The site on this target, a polymerase nucleotidyl transferase domain-containing protein from Caenispirillum salinarum, posed a problem of mixed chemistry. Tryptophan, leucine and methionine lay among charged side chains and backbone groups, so a binder had to cover greasy surface without stranding its polar neighbours.

Target sequence: MDVVRERQVAARRARAVAAARAIAAEHAALGIETWVFGSLVSGRFGVASDLDLAVRCPHARKYAIESRAQEIAGDIPVEIAYLDELREPWTSRILSEMVDAASLR

Starting nanobody: QVQLQESGGGLVQAGGSLRLSCAASGSISDSNWVGWYRQAPGKQREFVAISLSGGALYAGSVKGRFTISRDNAKNTVYLQMNSLEPEDTAVYYCNVRRGGVDYWGQGTQVTVSA

Predicted structure:
Amino acid sequence: MDVVRERQVAARRARAVAAARAIAAEHAALGIETWVFGSLVSGRFGVASDLDLAVRCPHARKYAIESRAQEIAGDIPVEIAYLDELREPWTSRILSEMVDAASLR
Amino acid sequence: QVQLQESGGGLVQAGGSLRLSCAASGSISDSNWVGWYRQAPGKQREFVAISLSGGALYAGSVKGRFTISRDNAKNTVYLQMNSLEPEDTAVYYCNVRRGGVDYWGQGTQVTVSA
């Protein structure tokens, strides 16, 4: 049971990392910068964890980027924080945690 | 590895202006993240301004008064600080993030007197 759970978490994390990189690449082609934060960065990514992304994008693009990101991530829920809309203490927390997707292991 | 050196801090009266500079030892042209943070006595370090590829992001308390800029040819980041208030008193730190690694300067003191 514990070994099976550990393998399931590791496989899920690997899918999340791959999704983050693919999402960031598609966003970059559109001129949209994407960052990763939360449990994927801290090492606490588990079976119930979301893929947490921070972006800067125009309001008009929100539905499209959310829809496409979720399509890429499959069954892993994607949560997007919009950097221009954050308030403290969330702004400072996310800025301190976030990394580009290429930095993920 | 990037080394950062801040300058331009000092004592100024409320309502005054200062321009901070941050010289980087290596190229910053490939960095999508250059910024300024500050830390007042007894408080946690807080973000002030960050220059991202899509434009600058400012803390609400400094928006409209502070302007971040960079000169990639000179590997230098600037913070223009106008309409200074005593609440702006802090040590200001330059920050560059490259490849997921944060580089910090030593800090420069800004003191705003009433």

All structures, and all verdicts on whether binding rose, fell or held, came from computation rather than measurement. Numbering runs sequentially along each chain, and residues belong to the nanobody unless marked as the target's.

Initially, W33, F47, L52 and L57 covered a patch around target W35 and L95. CDR2 hydrogen-bonded to target E33 and R56, and R97 to the target backbone. Each mutant was built from, and compared with, the best design so far, called the incumbent.

## Mutant 1: N32Y, L57V

This pair was predicted to be harmful. N32 in CDR1 had only grazed target E33 and W35, whereas L57 in CDR2 had rested against target L83 and L95. Shorter valine may have fallen short of those leucines, but no reliable pose emerged, and neither replacement was isolated.

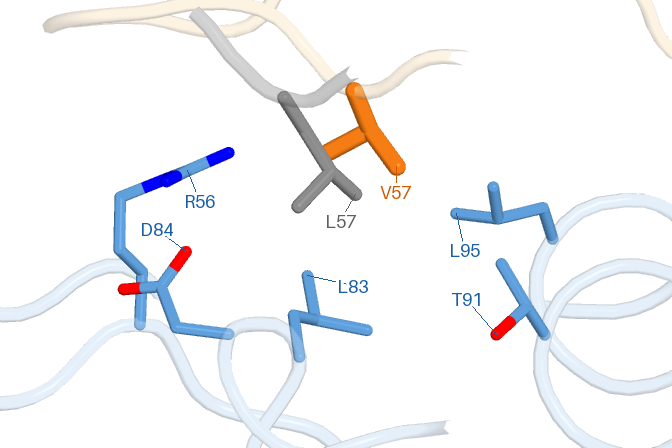
L57V near target L83 and L95, with the old side chain gray, the new one orange and target residues blue. These views use one predicted model apiece and draw its polar contacts as dashes; some don't hold up in repeat predictions, and the text doesn't count them.

## Mutant 2: R97K

R97K, in CDR3, was expected to help and became the incumbent. Arginine had hydrogen-bonded to the backbone of target L95 and M98, while lysine kept only the bond to M98. Its compact charged tip may have fitted more easily, but the contacts, which also thinned elsewhere, did not explain the gain.

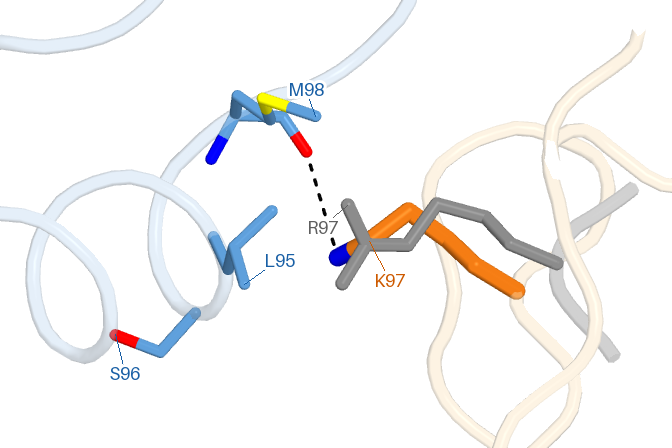
R97K with target L95, S96 and M98.

## Mutant 3: G54F, D102S

Together these were expected to hurt. In CDR2, phenylalanine packed against target E33, W35 and R56, but glycine's backbone hydrogen bond to target E33 vanished, as did backbone bonds from S53 and G55. Position 102 in CDR3 stayed marginal to target S96. The added packing perhaps failed to repay the lost bonds.

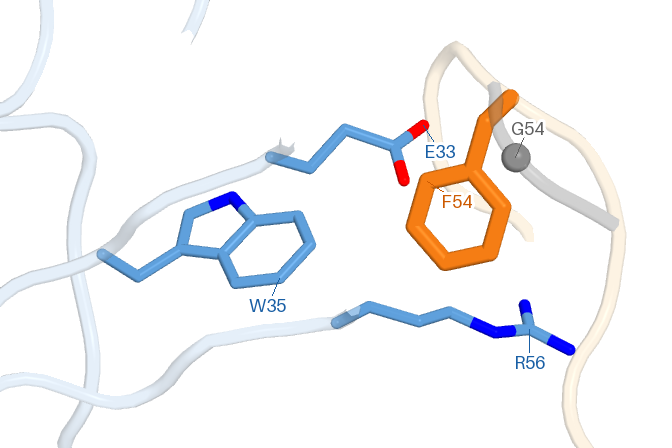
G54F with target E33, W35 and R56.

## Mutant 4: S53Y, L57F, G99P, G100N

The prediction for this set was that it would hurt badly. Previously, S53 had hydrogen-bonded to target E33, L57 had met target L95, and in CDR3 G99 had skimmed the target while G100's backbone bonded to target S103. With both loops altered and no trustworthy pose, the cause remained open.

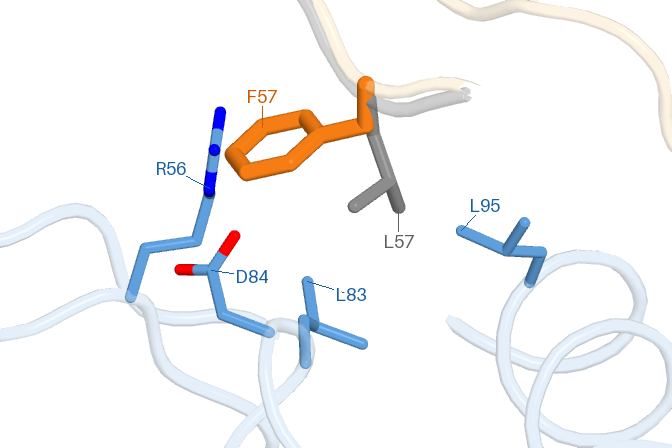
L57F laid onto the earlier design's pose, near target L83 and L95.

## Mutant 5: L57N

L57N alone was predicted to be very harmful. Leucine had lain against target L95, and the mutant could not be placed reliably. Asparagine is similar in size but polar, suggesting that this position needed a nonpolar surface.

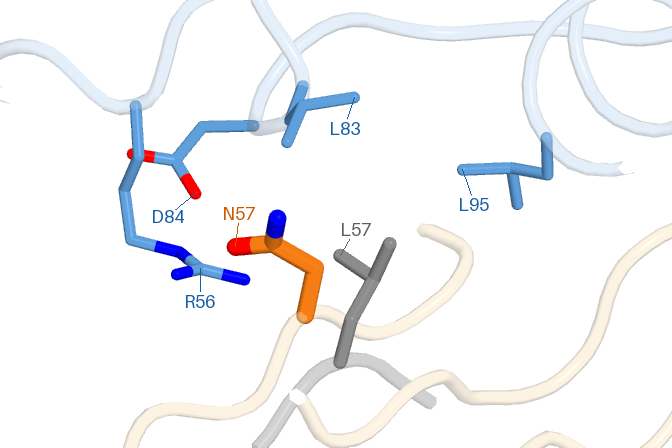
L57N with target R56, L83, D84 and L95.

## Mutant 6: G55N

A large predicted loss followed G55N. Glycine's backbone had hydrogen-bonded to target R56, and asparagine yielded no dependable pose. The CDR2 turn plausibly relied on glycine's flexibility or lack of bulk.

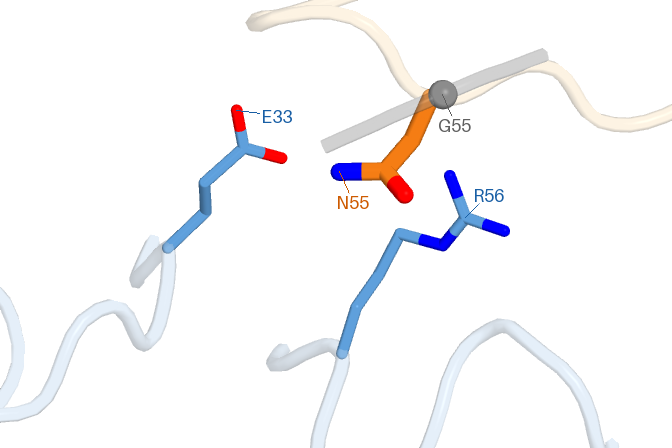
G55N laid onto the earlier design's pose, beside target E33 and R56.

## Mutant 7: N32Y, L52F, G54R, G55P

These replacements were expected to hurt severely. N32 had brushed target W35, L52 had packed against it, and the glycines had made backbone bonds to target E33 and R56. No credible pose remained. Proline, rigid and lacking a backbone NH, was one suspect among several.

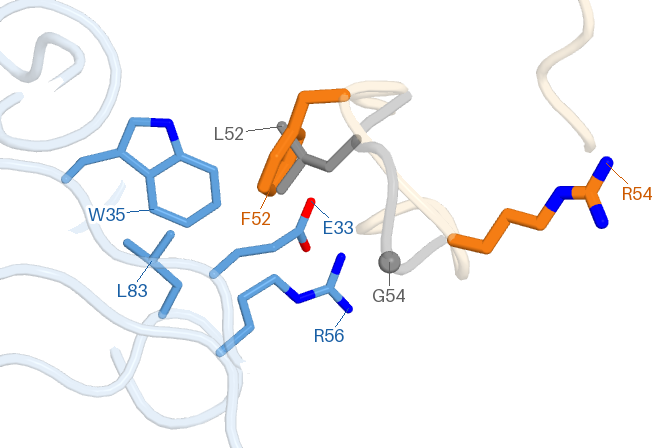
L52F and G54R with target E33, W35, R56 and L83.

## Mutant 8: S53G, G99R

This combination was predicted to be strongly harmful. Glycine removed the hydroxyl that had bonded to target E33, and arginine added bulk where G99 had lightly touched target D100 and S103. Without a reliable pose, their effects could not be separated.

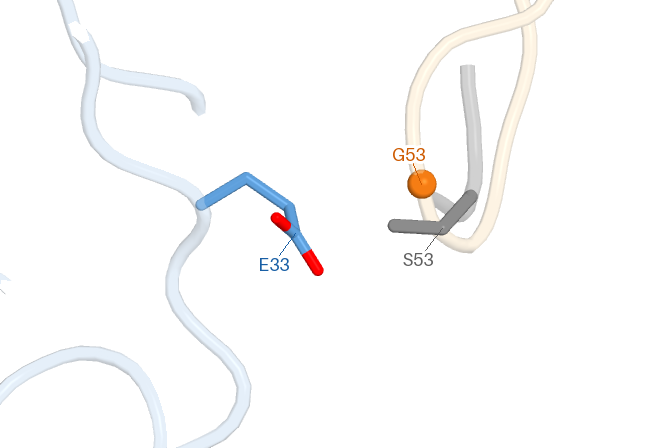
S53G beside target E33.

## Mutant 9: L52I, K97N

Pairing L52I with K97N was expected to hurt greatly. Isoleucine moved the branch point of a side chain that had covered target W35, while asparagine lacked the reach and charge lysine had offered the backbone of target M98. Either could have mattered, and the pose was uncertain.

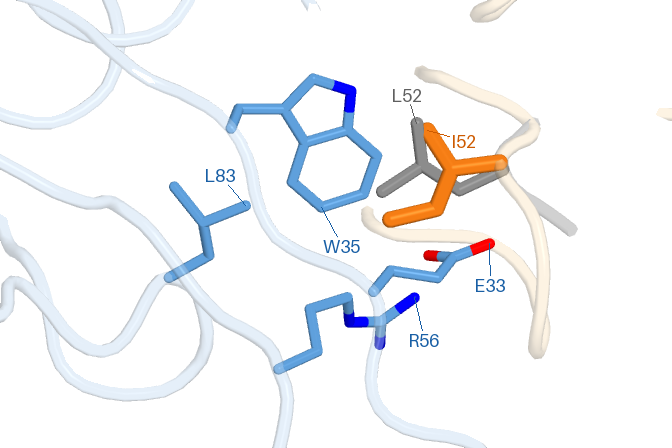
L52I laid onto the earlier design's pose, near target W35 and R56.

## Mutant 10: G99T

G99T was predicted to be harmful. Threonine still grazed target S103 but left target D100, while W33, F47 and L57 gained contacts. These changes did not explain the loss, though a branched residue may have strained CDR3.

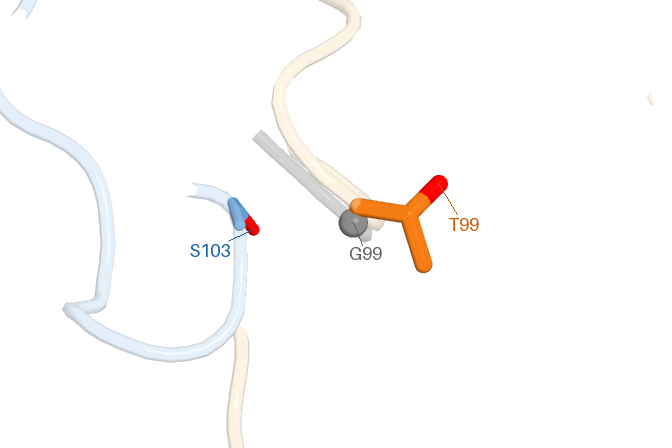
G99T beside target S103.

## Mutant 11: K97Y, D102I

These replacements were expected to help greatly, and both entered the incumbent. Y97 gave up lysine's bond to target M98 but packed against target W35, V99 and D100 and hydrogen-bonded to target D100 and S103. I102 packed against target E97, and W33 now bonded to the backbone of target M98.

Tyrosine's ring and hydroxyl seemed suited to this mixed surface, and removing aspartate may have eased repulsion near target E97. This comparison could not divide the credit.

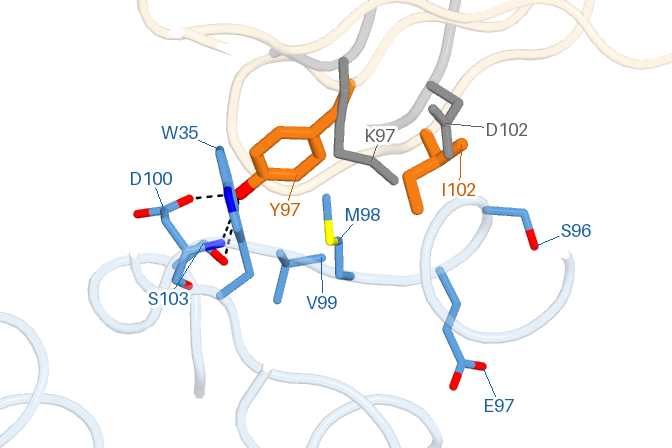
K97Y and D102I with target W35, E97, V99, D100 and S103.

## Mutant 12: A56P

Predicted to be helpful, A56P was carried forward. Like alanine, proline made only glancing contact with target R56, although W33 regained its packing against target L95. Proline may have steadied CDR2, but its own contacts offered no explanation.

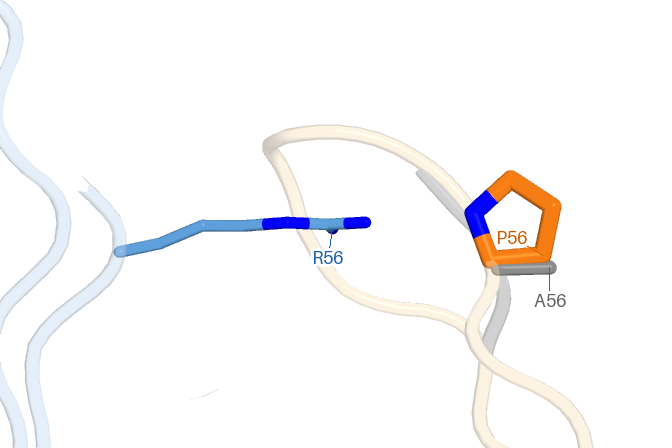
A56P beside target R56.

## Mutant 13: L57Y

L57Y was expected to hurt considerably. Tyrosine kept leucine's contact with target L83 but lost target R56, and S53's hydrogen bond to target E33 disappeared. Together with the earlier variants here, this suggested a need for leucine's shape as well as its nonpolar character.

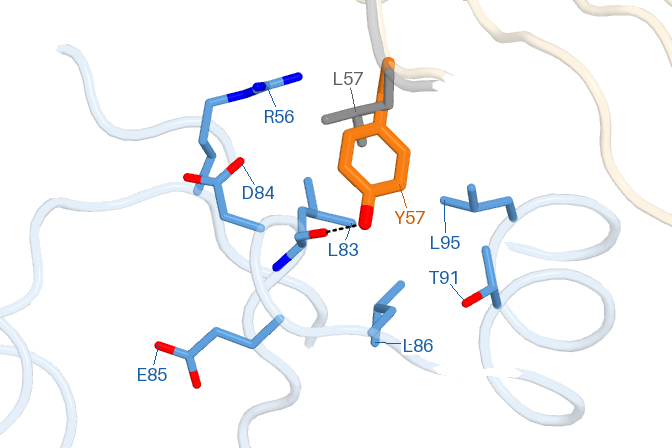
L57Y with target R56, L83 and L95.

## Mutant 14: Y97K

Restoring lysine was predicted to be very harmful. It bonded to the backbone of target L95, S96 and M98, but tyrosine's packing and bonds around target D100 were gone. W33 also lost contacts with target W35, S96 and M98, suggesting that Y97 and W33 had worked together.

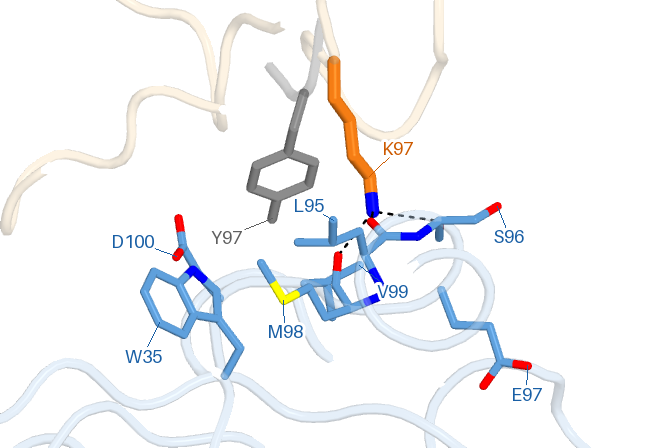
Y97K with target W35, L95, S96, M98 and D100.

## Mutant 15: S31A, W33A, S53D, Y97K

This set was expected to help and became the incumbent. In CDR1, position 31 stayed clear of the target, and A33 kept only tryptophan's contact with target W35. D53 packed against target E33 without serine's hydrogen bond, hardly an obvious gain between acids. K97 bonded to the backbone of target L95, S96 and M98 and also packed against target W35. N32 reached target D100, and framework Y37 bonded to the backbone of target L95.

Since Y97K alone had been predicted to hurt, its companions collectively made the difference. Removing tryptophan may have let lysine settle closer, but W33A was never isolated.

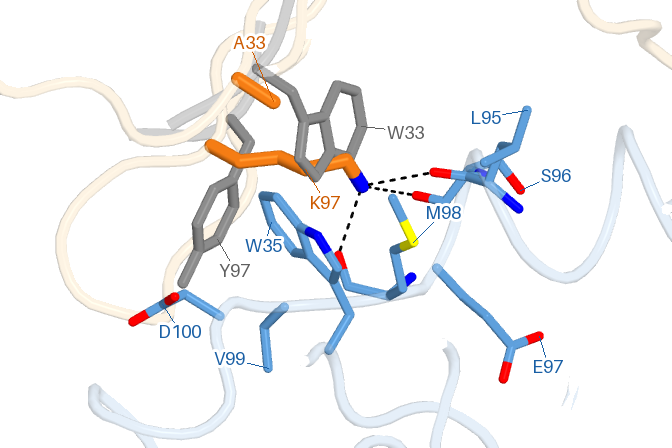
Y97K and W33A with target W35, L95, S96 and M98.

## Mutant 16: K97Y, G99D

A severe loss was predicted for this pair. Tyrosine removed the amine that had bonded to the target backbone, and aspartate put negative charge where glycine had skimmed target S103, near acidic target D100. No reliable pose emerged. Tyrosine may have needed W33, or G99D may have caused the loss.

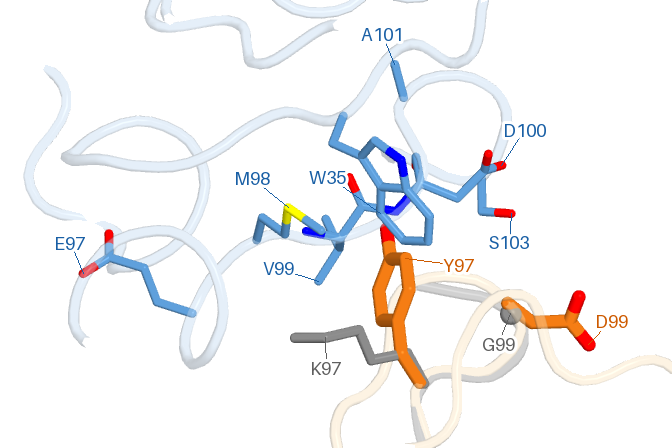
K97Y and G99D laid onto the earlier design's pose, near target W35, M98, D100 and S103.

## What the predictions favored

Mutant 15 was the best design overall, predicted to bind far better than the start. It carried S31A, W33A, S53D, A56P, R97K and D102I, and its interface was modelled with confidence.

Final nanobody: QVQLQESGGGLVQAGGSLRLSCAASGSISDANAVGWYRQAPGKQREFVAISLDGGPLYAGSVKGRFTISRDNAKNTVYLQMNSLEPEDTAVYYCNVKRGGVIYWGQGTQVTVSA

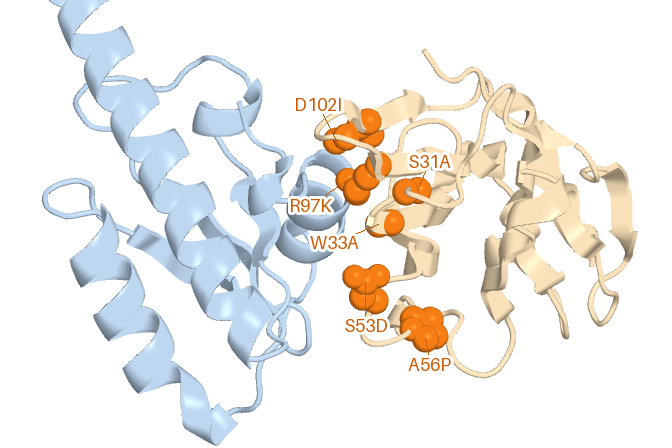
The final complex, with the target pale blue, the binder pale orange and side chains that differ from the start as orange spheres.

The predictions favored covering target W35 with N32, A33, L52 and K97, and laying framework aromatics Y37, F47 and W104 along the target helix around L95 and S96. Position 97 needed reach and a hydrogen-bond donor, chosen to suit its neighbours: tyrosine in the design with W33 and I102, or lysine in the final one with A33. Nonpolar I102 lay against target E97 and V99.

In CDR2, they favored glycines at 54 and 55 for backbone bonds to target E33 and R56, proline at 56, and leucine at 57 against target R56 and L83. The changes to avoid were polar or aromatic replacements of L57 and side chains at G55 or G99. Bulk at G54 also looked unfavorable, although it was only tried in combination.